Q: The target is archease from Sulfolobales: MKFEFFDHTADIGVRAFGRTLEEAFENAALAVFEIMTDTSKIEPKREISIEVDGYDLENLLYRWIESLIVYYDTELLIFNQFKVKINGLHLTAKVYGEKFDESRHERRTVVKAMTYHEMSIKENSEVEITFVVDI

The starting binder is: PDFLNRLSPEDREEVLRKSRILRERAKKLPEDDPNMPLYKELIKKIFIGYFESEEEFDEFFEWLFAQ

Predicted starting complex, target first:
Amino acid sequence: MKFEFFDHTADIGVRAFGRTLEEAFENAALAVFEIMTDTSKIEPKREISIEVDGYDLENLLYRWIESLIVYYDTELLIFNQFKVKINGLHLTAKVYGEKFDESRHERRTVVKAMTYHEMSIKENSEVEITFVVDI
Amino acid sequence: PDFLNRLSPEDREEVLRKSRILRERAKKLPEDDPNMPLYKELIKKIFIGYFESEEEFDEFFEWLFAQ
């Protein structure tokens, strides 16, 4: 299971999973875009490089997701493939998608911002990430 | 900022629109928030094709947040 949604007042909570921290970060990103559109309809035509540094692991997650939301807000880019590398608190990624096209893509809910609300990163036998986004 | 004057009206409008979005997102941060560098780097990457130098970008960035 890559992710699941849970009930949250006026916002959306995400629980994302991975066998590694990198995979969990990738699936967290996919969940954000699934809130906004049907990610199976995105054609991964355009590649964007992302590089962020966090001051702790939670901040790294915050900056990772927030940067993707900013690309949607400014460029109308939507992504459905993510190749994340994490070395300590440094993240690099290649992300793939296209500009939102109303004739091809479903308009669901706009994700306005990443938050620290209810954020958790658990690294047990697998990685589990929870966080809340504003809509 | 001088670089805005060399842009077409359409490109200028887009630069200003995106810049306001980024500024409004950054203004939601508490004063002296350590995440402010994130927005500076994002602005730099999003507008990489509009600037001729790092100095031009720095002038634009300072102008944007002085408003």

A: All structures and binding changes here are computed predictions, not measurements.

Q: Is the Lys18→Tyr design a poorer binder than the starting one?

A: Yes, it is predicted to be much poorer. Lys18, in the binder's second helix, rests against the target's Thr74 and forms a salt bridge with its Glu75. Neutral tyrosine cannot supply that charge, and no reliable binding position emerges.

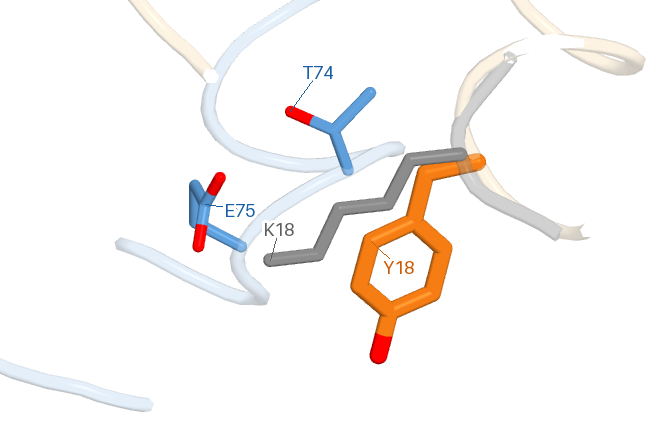
Lys18→Tyr overlaid on the earlier pose near target Thr74 and Glu75, with the old side chain gray, the new orange and target residues blue. The close-ups each come from a single predicted structure, whose polar contacts are dashed; a bond that most other predictions lack is treated as absent in the text.

Q: I'm thinking about Ile21→Glu. Worth it?

A: Probably not; binding is predicted to fall. Ile21, one turn along, lies against the target's Asp73. The new placement is uncertain, but glutamate would plausibly repel that aspartate.

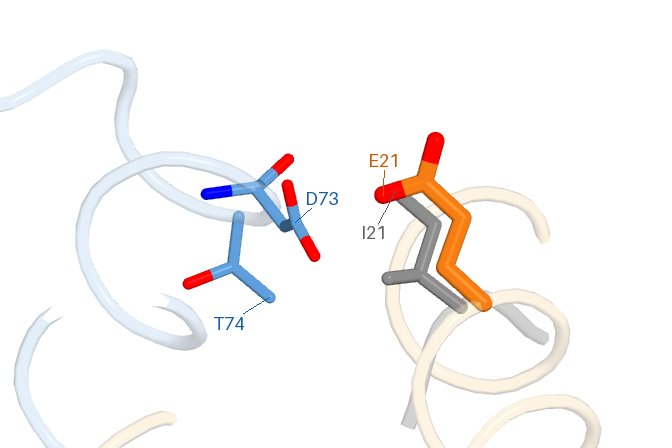
Ile21→Glu beside target Asp73 and Thr74.

Q: Does Leu22→Tyr make a better or a worse binder?

A: A worse one, in the prediction. Leu22, also in the second helix, touches the target's Val70 and Thr74. A large ring may fit poorly there, though the model is too unsettled to show it.

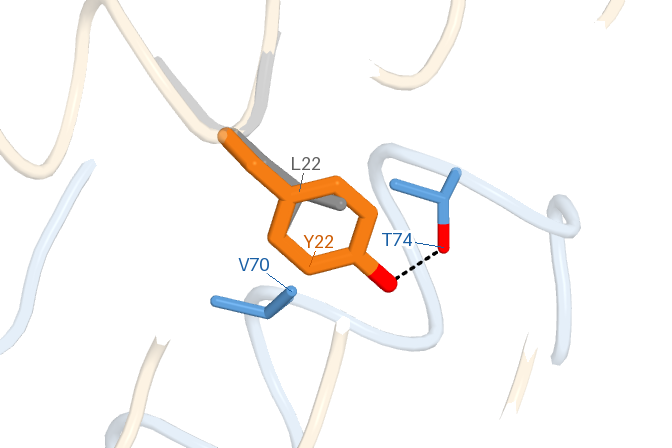
Leu22→Tyr beside target Val70 and Thr74.

Q: How is binding affected by Leu42→Lys?

A: Very negatively, by prediction. Leu42, in the third helix, meets the target's Ser67 and Val70. No dependable complex forms with lysine, perhaps because burying a charge against valine is costly.

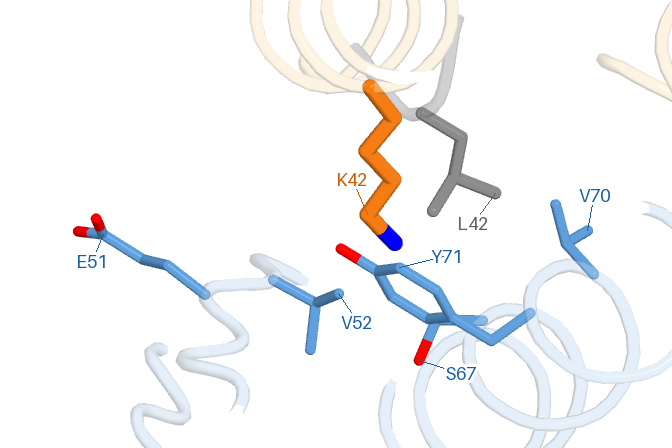
Leu42→Lys near target Ser67, Val70 and Tyr71.

Q: Does Ile21→His retain, exceed or fall short of the current lead's binding?

A: It is predicted to fall short, with no clear docking position. Like glutamate, histidine replaces a hydrocarbon with something polar beside the target's Asp73, so charge repulsion may not be the whole story.

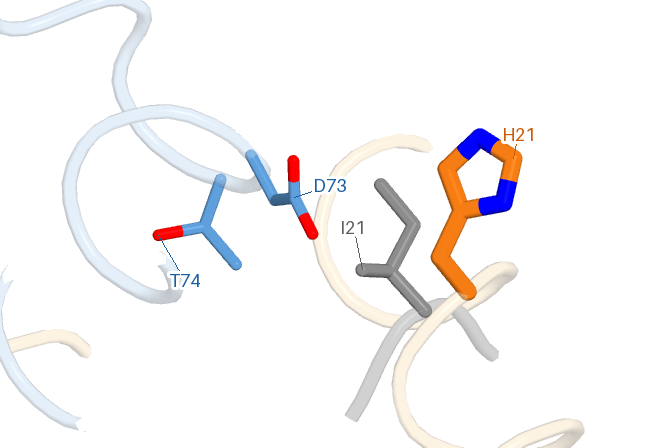
Ile21→His overlaid on the earlier pose by target Asp73 and Thr74.

Q: Would Lys18→Glu with Lys45→Arg bind more weakly or more strongly?

A: Much more weakly, the prediction says. Glutamate would face the target's Glu75 with a like charge, while arginine alters a third-helix residue that hydrogen-bonds to the target's Ser49 backbone. The charge reversal is suspect, but the placement is unreliable and neither change is isolated.

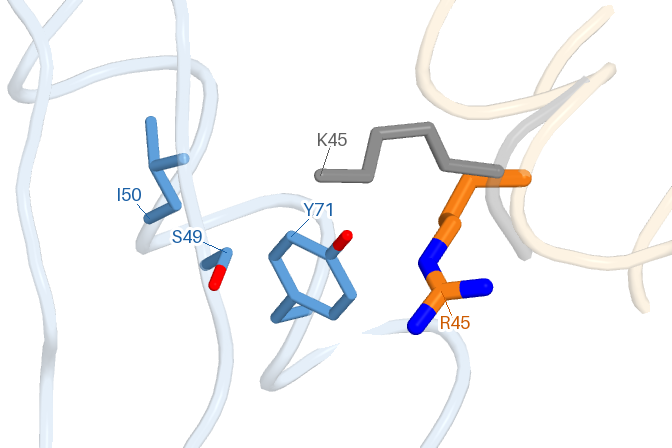
Lys45→Arg overlaid on the earlier pose near target Ser49, Ile50 and Tyr71.

Q: Is a design with Leu22→Gly, Leu42→Ile, Lys45→Arg and Ile46→Leu poorer than the current lead?

A: Yes, predicted binding drops, and the binder's position is unclear. Glycine removes the side chain touching the target's Val70 and Thr74, and tends to loosen helices. The third-helix changes reshape residues facing the target's Ser49, Ser67, Val70, Tyr71 and Thr74. Any could contribute.

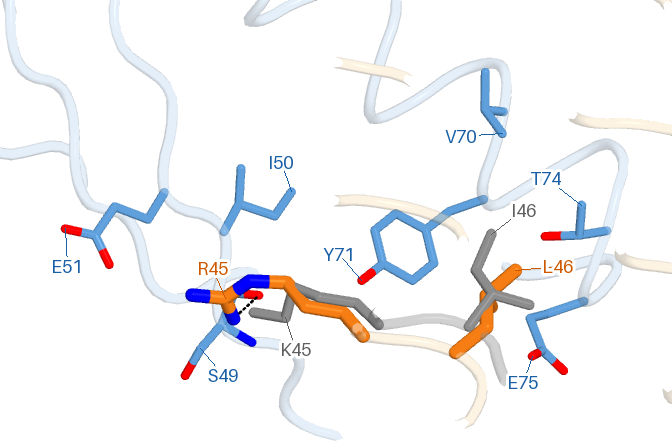
Ile46→Leu and Lys45→Arg near target Ser49, Tyr71 and Thr74.

Q: Is Ile21→Val worth making?

A: Not for binding; no real change is expected. Valine keeps the contact with the target's Asp73, suggesting that a smaller branched hydrocarbon suffices. The starting design remains the current lead.

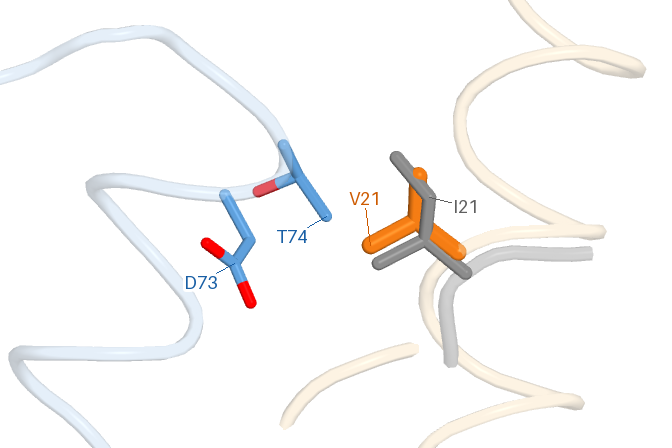
Ile21→Val beside target Asp73 and Thr74.

Q: Could you assess whether Asn35→Pro makes the binder better or worse?

A: Better, as modelled, so it becomes the current lead. Asn35, at the start of the third helix, hydrogen-bonds to the target's Asn59 and Arg63 and touches its Tyr62. Proline gives these up, and the binder's Pro34 loses its contacts too. However, binder Leu29 and Pro30 now reach target Tyr62, and Leu29 also meets Glu66. Proline often suits a helix start and may reposition the preceding loop.

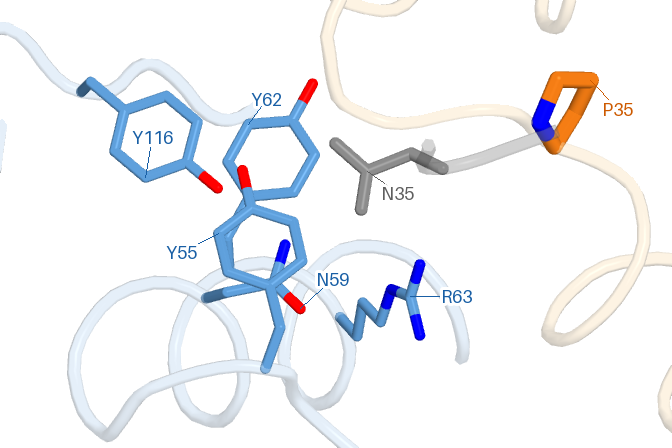
Asn35→Pro near target Asn59, Tyr62 and Arg63.

Q: What does Pro30→Leu do to binding?

A: It is predicted to hurt badly. In the current lead, this loop proline sits against the target's Tyr62 and Tyr116. Leucine yields no trustworthy arrangement, possibly because the loop needs proline's rigidity.

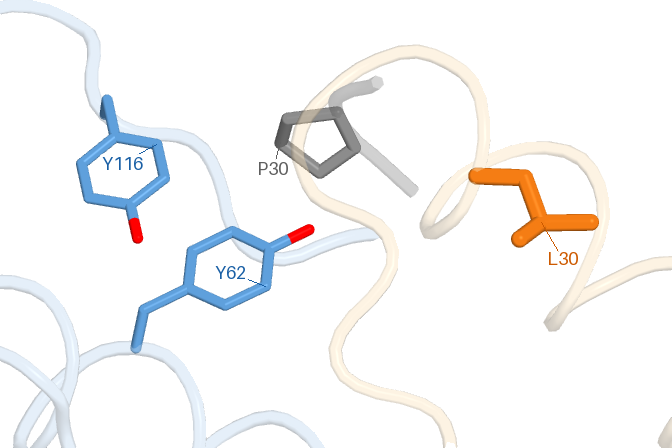
Pro30→Leu overlaid on the earlier pose by target Tyr62 and Tyr116.

Q: Does Leu38→Phe match, exceed or fall short of the current lead?

A: It exceeds it in predicted binding and is carried forward. Both side chains reach from the third helix to the target's Val52, Arg63 and Glu66, but the broader ring may cover them better. Binder Ile46 gains contact with target Tyr71, while binder Leu29 and Tyr39 lose some packing.

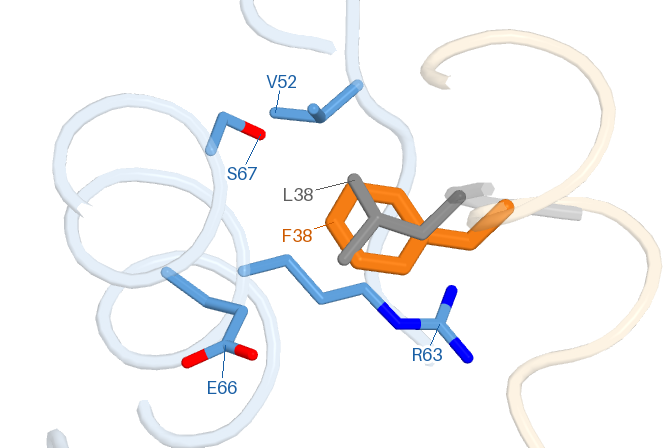
Leu38→Phe near target Val52, Arg63 and Glu66.

Q: Would Lys18→His, Leu22→Ser, Phe38→Tyr and Lys45→Ile together weaken or strengthen binding?

A: Weaken it greatly, most likely, with no convincing complex predicted. Histidine probably forfeits the salt bridge to the target's Glu75, serine offers its Thr74 less surface, and tyrosine adds a hydroxyl near its Val52. Lys45 only grazes the target in this lead. The blame cannot be divided.

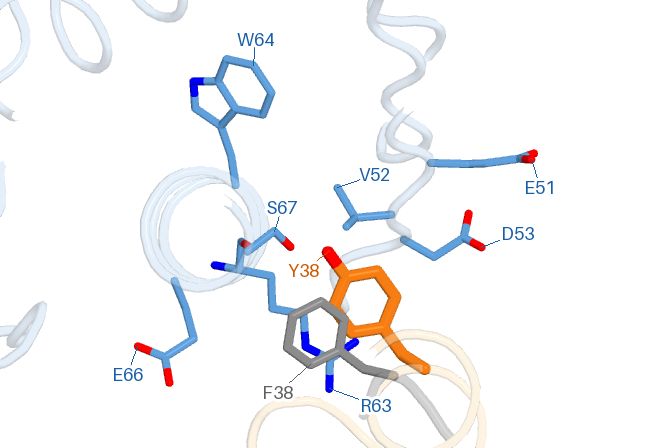
Phe38→Tyr overlaid on the earlier pose near target Val52, Arg63 and Glu66.

Q: Is Arg25→Ala a poorer binder than the current lead?

A: Yes, far poorer by prediction. From the second helix, Arg25 forms salt bridges with the target's Glu66 and Asp73, lies across its Val70 and hydrogen-bonds to its Lys112 backbone. Short, uncharged alanine merely brushes Glu66, and a little new packing elsewhere apparently cannot compensate.

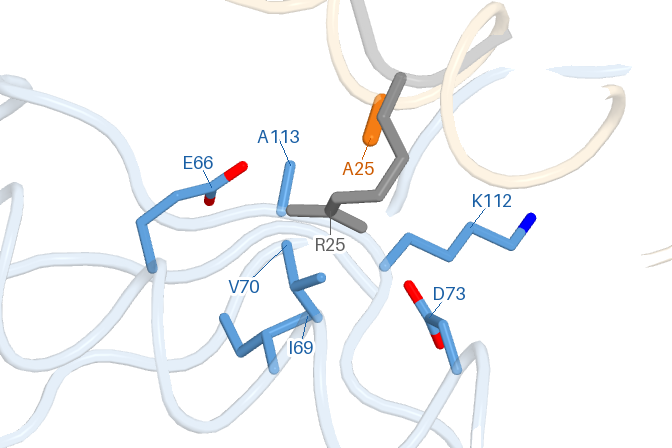
Arg25→Ala near target Glu66, Val70, Asp73 and Lys112.

Q: And Phe47→Asn, is that worthwhile?

A: Probably not; a large loss of binding is predicted, along with an uncertain placement. Phe47, in the third helix, makes no lasting target contact, so the interface doesn't explain this. It may support the binder's own fold.

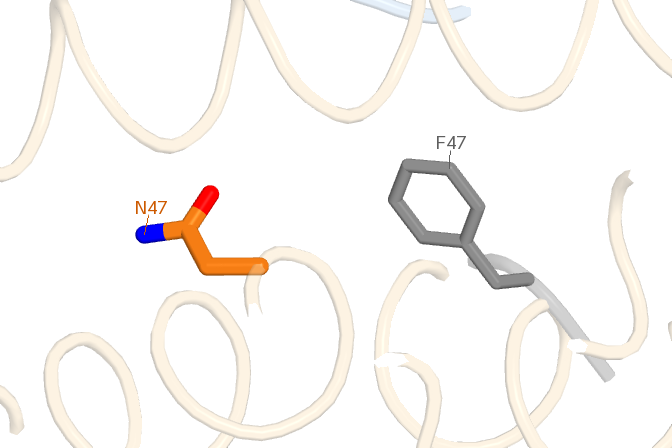
Phe47→Asn overlaid on the earlier pose, with no target residue close enough to draw.

Q: Do Pro1→Met and Pro35→Asp give a better or a worse binder?

A: A better one, as computed, and both are kept. Neither residue at position 1 engages the target. Pro35 only skims its Arg63, whereas aspartate forms a salt bridge there, hydrogen-bonds to Asn59 and Tyr116, and touches Tyr62. Binder Pro34 and Tyr39 gain hydrogen bonds, while Asp33 loses its bridge to target Arg63. The aspartate is the likelier cause, though it isn't tested alone.

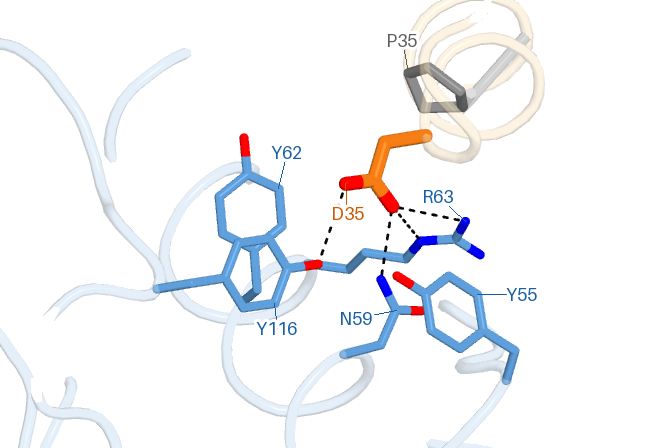
Pro35→Asp near target Asn59, Tyr62, Arg63 and Tyr116.

Q: How does binding respond to Arg17→Tyr with Lys45→Val?

A: Very poorly, in the prediction. Arg17, in the second helix, and Lys45 hydrogen-bond to the target's backbone at Thr74 and Ser49 respectively, and both bonds vanish. Binder Leu42 and Ile46 also leave target Tyr71, and binder Glu14 approaches the like-charged target Glu75. Either change could be responsible.

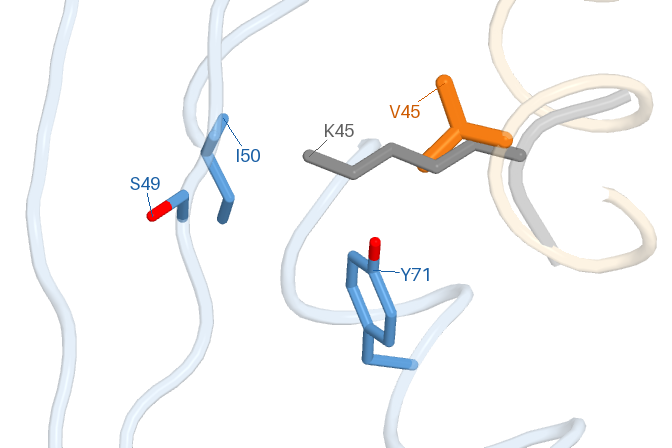
Lys45→Val near target Ser49, Ile50 and Tyr71.

Q: Do Asp2→Glu, Leu22→Val, Arg25→Lys and Gly49→Glu together retain, exceed or fall short of the current lead's binding?

A: They are predicted to exceed it, giving a new lead. Lysine preserves all of arginine's contacts, including the salt bridges to the target's Glu66 and Asp73. Valine has less contact with its Thr74, which binder Ile46 now touches instead of Tyr71. Binder Asp35 loses two contacts, and neither new glutamate holds the target. These contacts leave the gain unexplained.

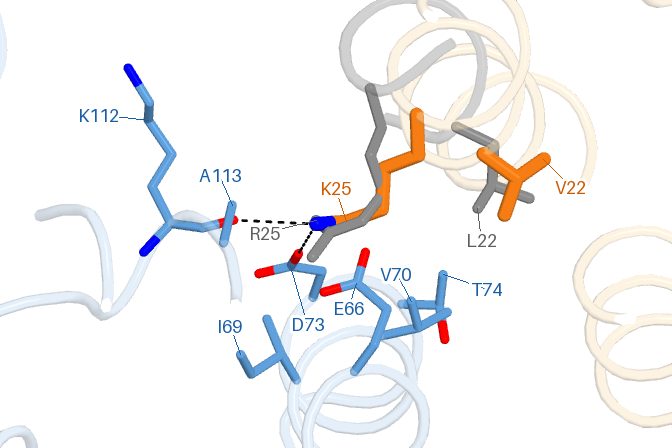
Arg25→Lys and Leu22→Val near target Glu66, Val70, Asp73 and Thr74.

Q: Would Glu52→Gly bind more weakly or more strongly?

A: More strongly, according to the prediction, so it is kept. This binder loop position has no lasting target contact either way. Binder Asp35 regains the target's Tyr62 and Tyr116, but some third-helix packing goes and binder Glu49 nears target Glu75. The effect is presumably indirect, perhaps through loop flexibility.

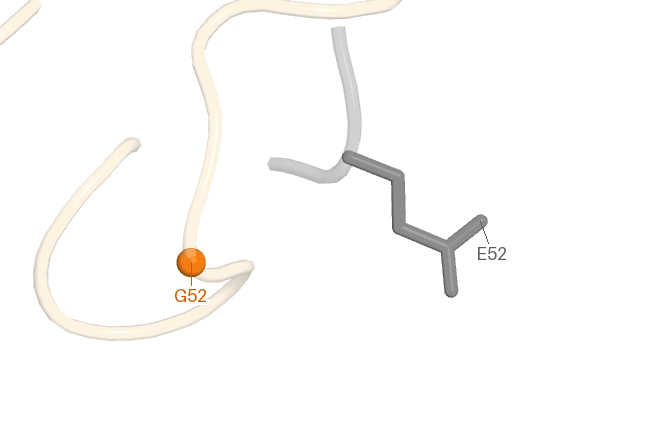
Glu52→Gly with the old binder overlaid on the new pose and no target residue close enough to draw.

Q: Is Lys18→Tyr with Val22→Asn poorer than the current lead?

A: Yes, much poorer in predicted binding. Tyrosine still touches the target's Thr74 and Glu75, but the salt bridge is gone. Asparagine, like valine, hardly meets the target. The earlier result for Lys18→Tyr alone points to the missing charge, though asparagine may contribute.

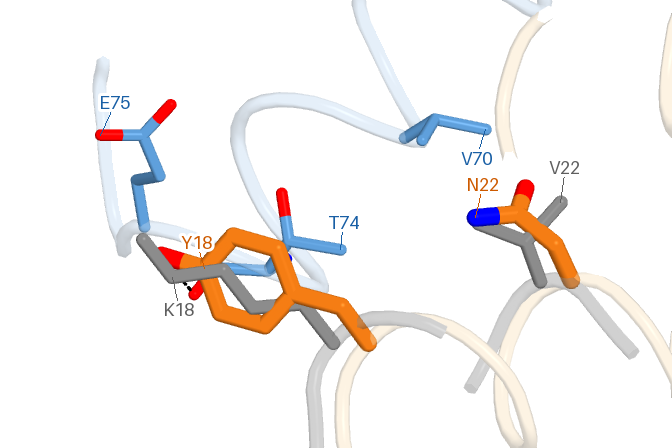
Lys18→Tyr and Val22→Asn near target Val70, Thr74 and Glu75.

Q: Which design is best overall?

A: The one completed by Glu52→Gly, which also carries Pro1→Met, Asp2→Glu, Leu22→Val, Arg25→Lys, Asn35→Asp, Leu38→Phe and Gly49→Glu. It has a confidently modelled interface and is predicted to bind far better than the starting design.

Its sequence is: MEFLNRLSPEDREEVLRKSRIVREKAKKLPEDDPDMPFYKELIKKIFIEYFGSEEEFDEFFEWLFAQ

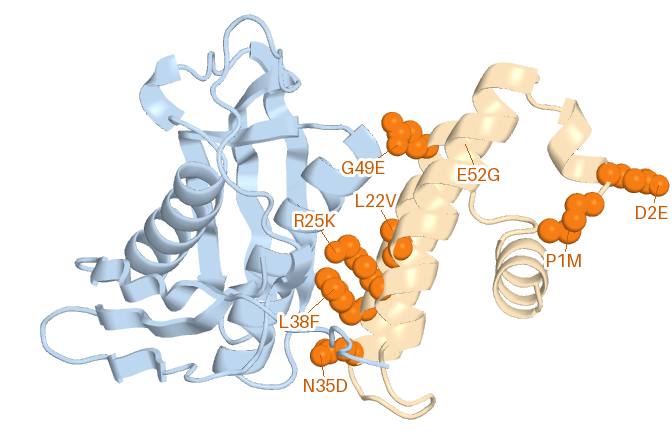
The final complex, with the target pale blue, the binder pale orange and side chains that differ from the start as orange spheres.

Q: What does this target want from a binder?

A: The predictions favor long, positive side chains facing its acidic residues: lysine at binder position 18 for target Glu75, and lysine or arginine at 25 for Glu66 and Asp73. Binder Arg17 adds a hydrogen bond to the target's backbone. Aspartate at 35 complements the target's Arg63, Asn59 and Tyr116, while binder Pro34 and Tyr39 add further hydrogen bonds.

Around these, they favor nonpolar packing: isoleucine or valine at binder position 21, phenylalanine at 38, and leucine at 42 against the target's Val70. They also favor keeping the binder's Pro30 and Phe47 and placing glycine at 52. They argue against removing the positive charge at 18 or 25, polar residues at 21, tyrosine at 22 and lysine at 42.